The target is a tail assembly chaperone from Hoeflea sp.

Target sequence: MMTTEHATISEAQAAKDRQSKSRVAFPLAGDDAYLHFNLKSIAALETAAGLIVPDWMDRGFNSFGLIERLTLDGNAAMIRAILDSGLKRLGEDGKMTLMAEVDLDEIDWPMSEVARPALEVICHAYHGETYSEVLAKAMAAAEAAEGGAA

Starting binder: MSDSERRIRELRAQLFRLEIAINYLESVRDSPDEDEDAEDISDKLFRLRRQYRRVKEELREELRR

Predicted starting complex, target first:
């Protein structure tokens, strides 16, 4: 019993961890509400980003980088696209379905309350790591490189 | 996969993470909370941008091989 949590994660637990990182609770929309992005959701975000910044490739963006910046900036069109494609209800059968009953024209949620959890799972959908994990690795790597220079 | 191909993939992954972190700090710098230390953000950006340039040059050299 000792050290099980310090030894290795079983394959079943690792699969569950990957699944849990692919969605994030969004209680502003209800107890069973989540943000979750599959391939269809991501394609919708890329389409929306392209409508917001039509010349994004000429400006040197890749699709995730553009979505990242628009989301961080709280761009209303991007926040709407995030909710329209990624706000889902988790059913008792474990199936995620869009919460189409939510009237996006009537919500008053702060855009930062959408943006922050959305970035975690959008990043995970693109790269297999959450946004926070990626940031922590980049910061740690930069600090280690600077420490070695002394 | 060759050692060179593996290294190219690793360098591209590093650049990607650095781009994310730089974008994040630029956003924070452009819209700071009262609690955030602007000098600390600028110092982190400087270090991240320097590391980005180093990795980008390593990638250029590896692609020439």

Every structure and binding outcome here is a computed prediction, and none has been measured in an experiment.

## K44A

Binder K44, on helix 2, makes no lasting contact with the target. Can the edit K44A matter?

It is predicted to improve binding, and this mutant becomes the working design. A44 makes no lasting contact either, but binder L48 now reaches target A138, and binder Q51 reaches target A142. Alanine may help by favoring the helix that carries them.

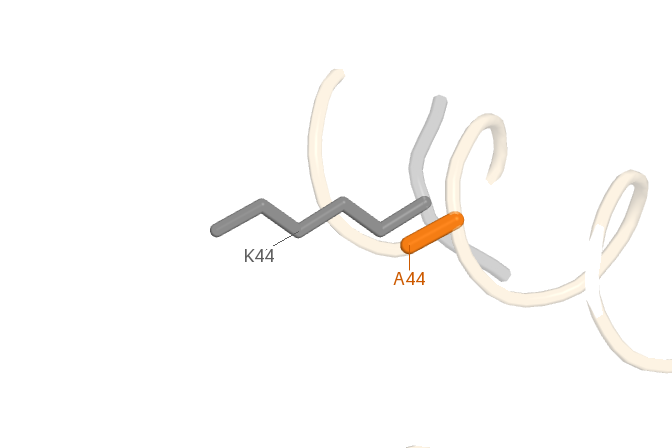
K44A, with the old side chain gray and the new one orange; target residues, blue in other close-ups, are too distant to be drawn. Each close-up shows one of several predicted models, with close polar atoms joined by dashes; the text goes by what most predictions agree on, which may be fewer bonds.

## I20M

Binder I20, on helix 1, rests against target F64, Y131 and V134. How does this hydrophobic patch take to I20M?

Predicted affinity falls sharply. M20 keeps those neighbors and adds target E68, while binder L48 loses target A138. A longer, more flexible chain probably fits the patch less well than a branched one.

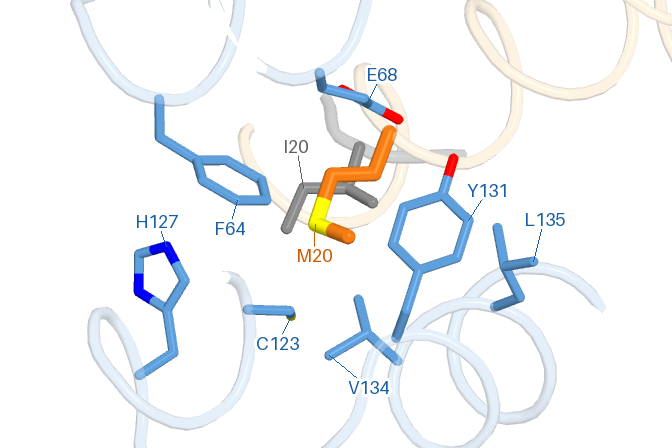
I20M among target F64, E68, Y131 and V134.

## N23Y

Binder N23 lies against target E68 and hydrogen-bonds to it. Tyrosine can also donate a hydrogen bond, so what does N23Y do?

It is predicted to impair binding severely, and the mutant cannot be placed reliably on the target. The ring may be too bulky for a spot that suits a short amide.

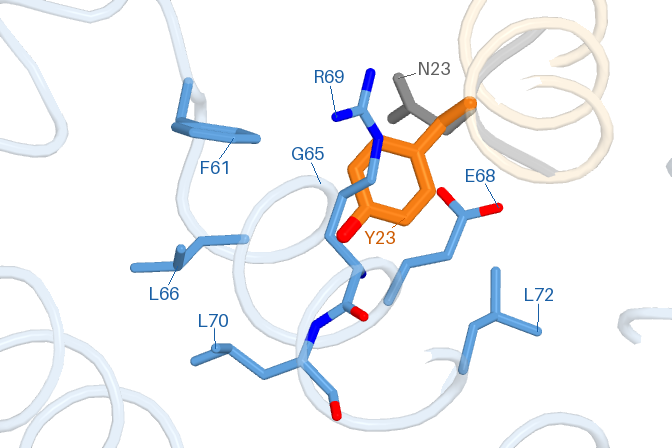
N23Y laid onto the working design's pose, near target G65, E68, R69 and L72.

## Y24F

Binder Y24 touches target L72, Y131 and L135. What happens when Y24F removes only its hydroxyl?

Predicted affinity falls. F24 keeps target Y131 and L135 but loses L72, and binder L48 parts from target A138 and M139. The hydroxyl may help seat the ring, and with it the neighboring helix.

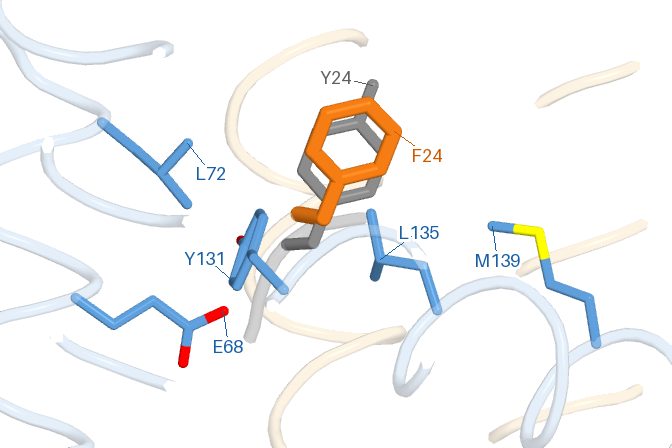
Y24F beside target L72, Y131, L135 and M139.

## L48Y

On helix 2, binder L48 sits against target A138, M139 and A142. How does the larger side chain of L48Y fare?

The edit is predicted to impair binding greatly. No dependable pose emerges, so there are no new contacts to read. Leucine plausibly fills the gap between the helices already, leaving little room for a rigid ring.

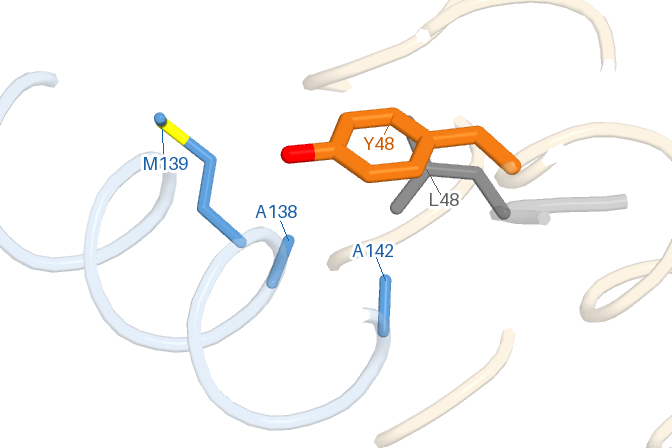
L48Y facing target A138, M139 and A142.

## N23R/R47Q

Binder N23 hydrogen-bonds to target E68, and binder R47 leans on target E146. What if N23R/R47Q adds a positive charge by the first glutamate and removes one by the second?

Predicted affinity falls steeply, and the binder's position becomes uncertain. Neither edit can be blamed alone, though the result agrees with N23Y in suggesting that position 23 takes large residues poorly.

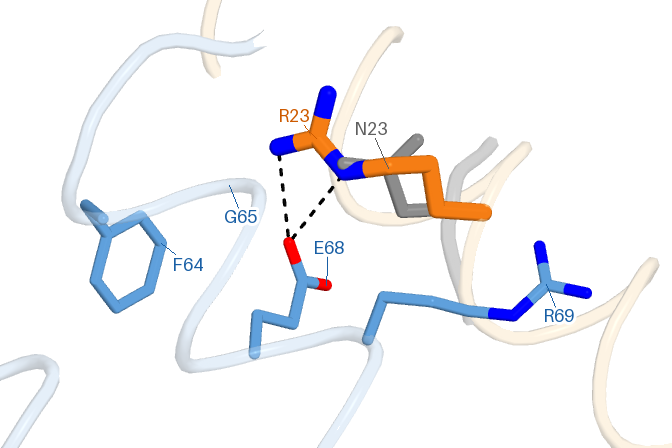
The N23R edit near target F64, G65, E68 and R69.

## R17Q

Binder R17 forms a salt bridge with target E129 and touches target V134 and the like-charged K137. What comes of removing both attraction and repulsion with R17Q?

The result is a large fall in predicted affinity, with no trustworthy pose. The salt bridge and arginine's long reach seem to be worth more than the repulsion costs.

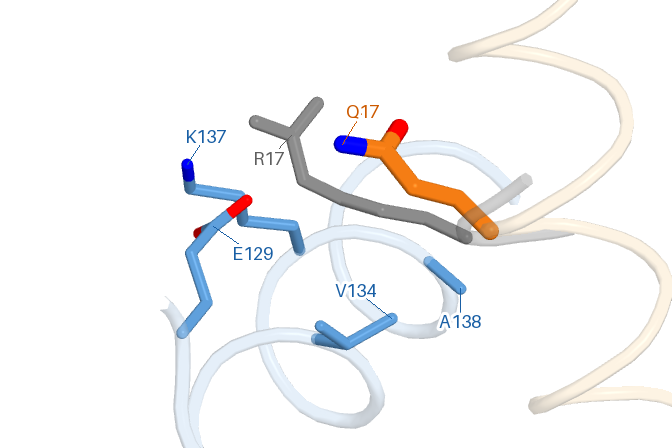
R17Q with target E129, V134, K137 and A138.

## E26Y

Binder E26 makes a salt bridge with target R69. Aromatic rings can also pair with arginine, so how does E26Y compare?

It is predicted to impair binding badly, and the mutant has no well-defined place on the target. The likely loss is the charge pairing, which a neutral ring cannot supply.

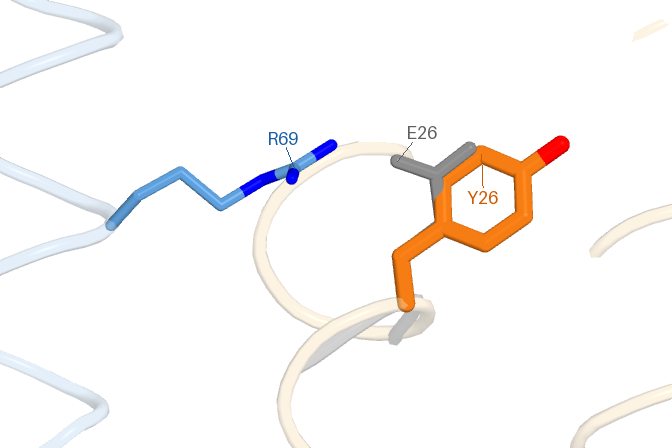
E26Y overlaid on the working design's pose, beside target R69.

## I20K

Binder I20 touches target F64, Y131 and V134, with the acidic E68 nearby. What does a positive charge do here, in I20K?

Predicted affinity falls a long way, and the pose is too uncertain to interpret. Lysine is long and unbranched like methionine, and probably adds the cost of burying a charge among hydrophobic residues.

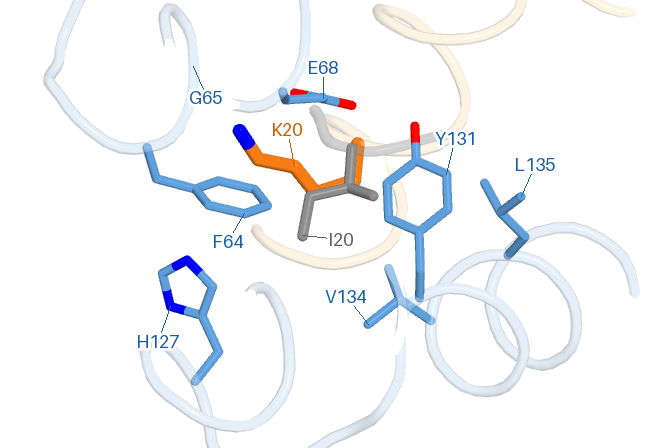
I20K amid target F64, E68, Y131 and V134.

## R50G

Binder R50 forms a salt bridge from helix 2 to target E146. What follows when R50G takes the side chain away?

The edit is predicted to impair binding. The bridge is gone, binder L48 loses target A138, and binder Q51 loses target A142. Both the missing charge and glycine's tendency to loosen helices may contribute.

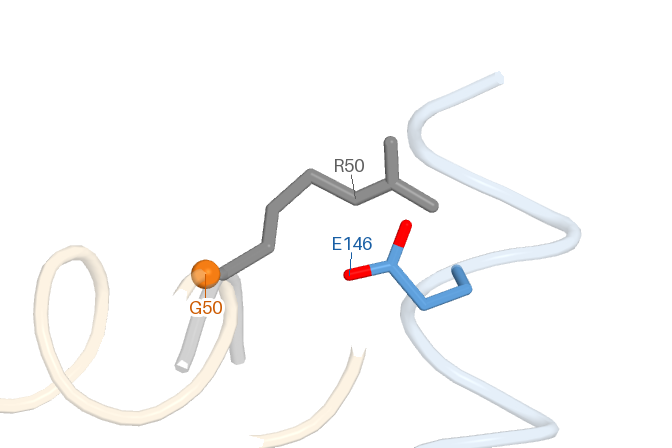
R50G opposite target E146.

## R54Q

Binder R54 only grazes target A145. Does R54Q make a difference?

Predicted affinity falls. Q54 has no stable partner, binder R17 slips off target K137, and binder L48 loses target A138. The faint original contact does not explain this, though longer-range attraction to nearby target glutamates might.

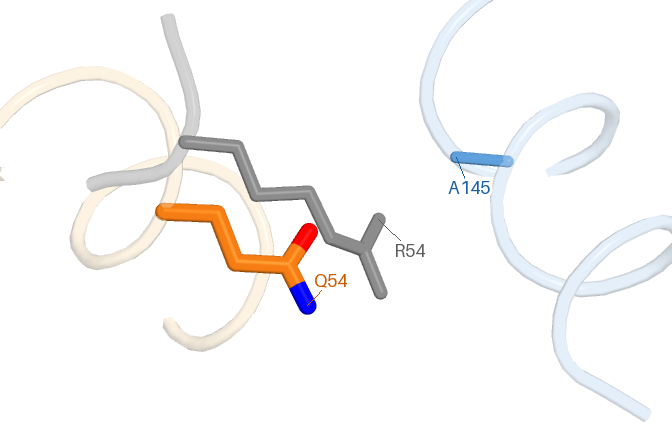
R54Q near target A145.

## S4Q

Binder S4 lies early in helix 1, without a regular target contact. What should we expect of S4Q?

Predicted affinity is essentially unchanged, and the working design keeps serine. Q4 also finds no partner, presumably because this end of the helix lies outside the interface.

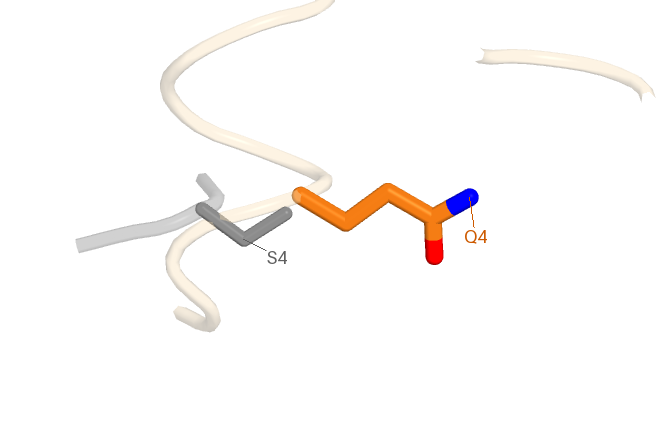
S4Q, with no target residue near enough to be drawn.

## L18Y

Binder L18, on helix 1, just brushes target A138. What does the added bulk of L18Y bring?

Predicted affinity rises, and L18Y joins K44A in the working design. Y18 lies across target A138, A141 and A142, while binder Q51 gains contact with target A145 and a hydrogen bond to target E146. The small alanines probably leave an open surface that the ring can cover.

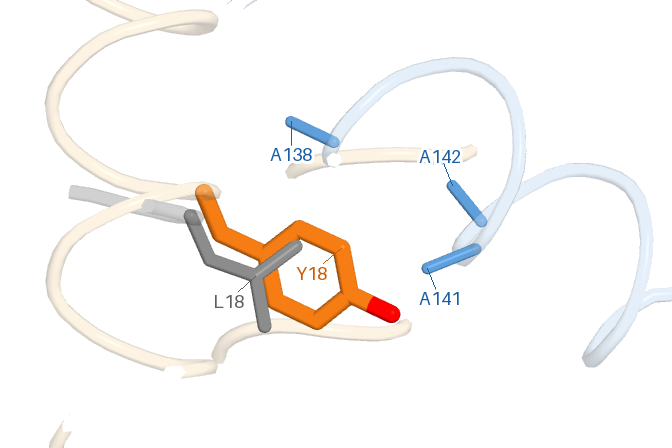
L18Y alongside target A138, A141 and A142.

## D30R

Binder D30 pairs with target R69 in the starting design but has no steady partner in the working design. How does the charge reversal D30R play out?

Predicted binding stays about level, so D30 remains. R30 forms a salt bridge with target D73 but also sits near the positive target R69, and the two effects may cancel.

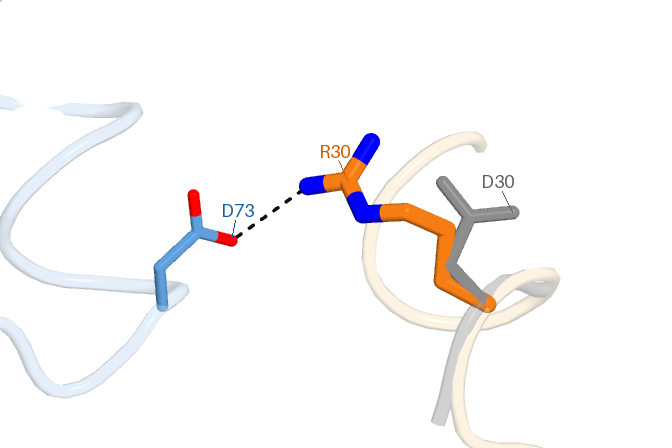
D30R next to target D73.

## I20V

In the working design, binder I20 now touches target E68 as well as F64, Y131 and V134. What if I20V trims it by one carbon?

This edit is predicted to improve binding and is carried forward. V20 keeps the hydrophobic partners and lets go of E68, while binder F16 gains target C123 and V134. Taken with methionine and lysine, this suggests that a short, branched residue lets helix 1 settle more closely.

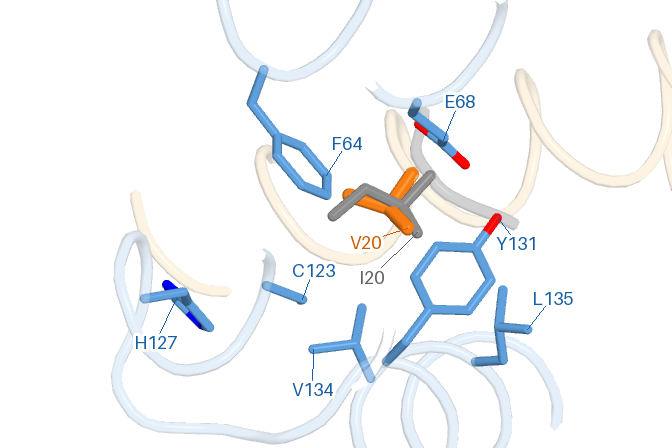
I20V surrounded by target F64, E68, C123, Y131 and V134.

## L48Y with Y18 and V20

Binder L48 still contacts target A138, M139 and A142, but the working design now carries Y18 and V20. How does L48Y behave in this setting?

Once more, predicted affinity falls sharply. Y48 touches target M139 and A142 but not A138. Binder Y18 loses target A138 and A141, and binder L25 loses target M139, so the ring appears to crowd its neighbors off the target helix.

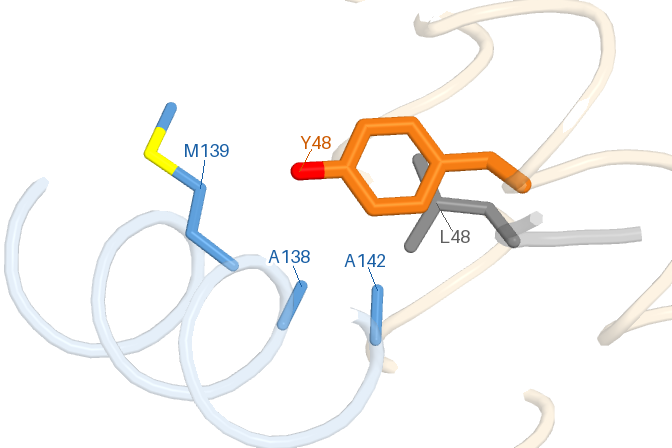
L48Y with target A138, M139 and A142.

## R17E/Q51W

Binder R17 bridges to target E129 beside V134 and K137. Binder Q51 touches target A142 and A145 and hydrogen-bonds to E146. What do a reversed charge and a large ring do together in R17E/Q51W?

They are predicted to impair binding heavily. E17 bridges to target K137 and hydrogen-bonds to target H127, but now faces a like charge in E129. W51 retains only A145. Binder N23 gains target R69, yet binder F16 loses target V134 and binder Y18 loses target A141 and A142. The new polar contacts apparently cannot repay these losses, although each edit's share is unknown.

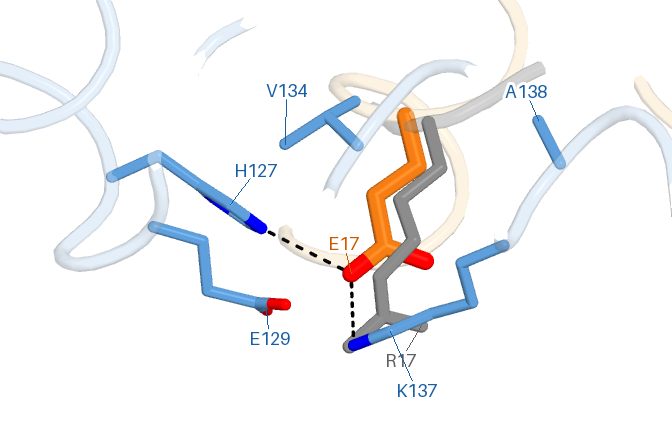
The R17E edit among target H127, E129, V134 and K137.

## Y18V/R47K

Binder Y18 covers target A138, A141 and A142, and binder R47 rests on target E146. Where does shortening both, in Y18V/R47K, take us?

Predicted affinity rises, and both edits enter the working design. V18 scarcely reaches A138, and binder Q51 loses target A145 and its hydrogen bond to E146. However, K47 keeps E146 and adds a salt bridge to target E143, while binder R54 now bridges to E146. These charge pairs may outweigh the lost ring contacts, but no mutant separates the two edits.

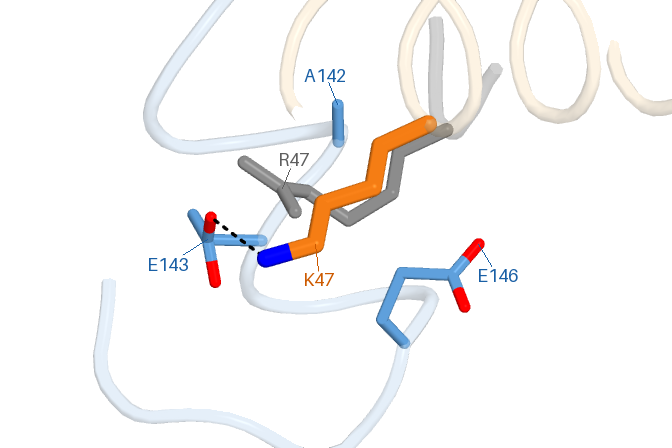
The R47K edit near target A142, E143 and E146.

## What the predictions favor

The best design overall is L18V/I20V/K44A/R47K, predicted to bind far better than the start.

Final binder: MSDSERRIRELRAQLFRVEVAINYLESVRDSPDEDEDAEDISDALFKLRRQYRRVKEELREELRR

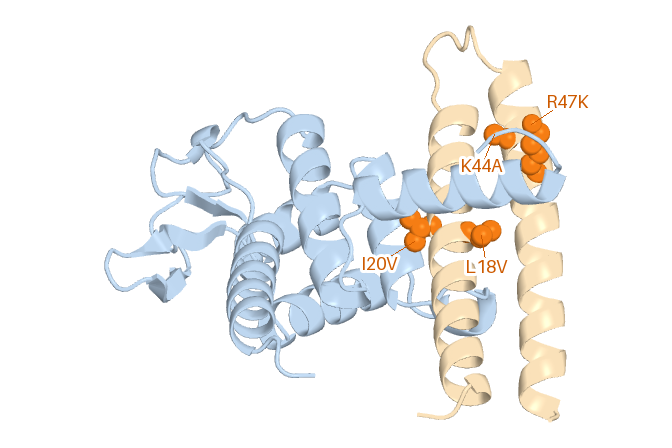
The final complex, with the target pale blue, the binder pale orange and the side chains changed from the start as orange spheres.

The predictions favor a hydrophobic center on helix 1, where binder F16, V20 and Y24 together cover target F64, Y131, V134 and L135. Position 20 does best short and branched, and position 24 prefers tyrosine to phenylalanine. Around this center, they favor keeping binder R17 with target E129, the small amide of binder N23 with target E68, and binder E26 with target R69.

On helix 2, they favor alanine at 44, leucine at 48 against target A138 and A142, and positive side chains at 47, 50 and 54 facing target E143 and E146. Binder position 18 seems more adaptable: tyrosine helps alone, yet valine serves alongside K47. Positions 4 and 30 tolerate the edits tried.

The changes to avoid, by these predictions, are long chains at binder position 20, bulky residues at 23 or 48, and loss of the charges at 17, 26, 50 or 54.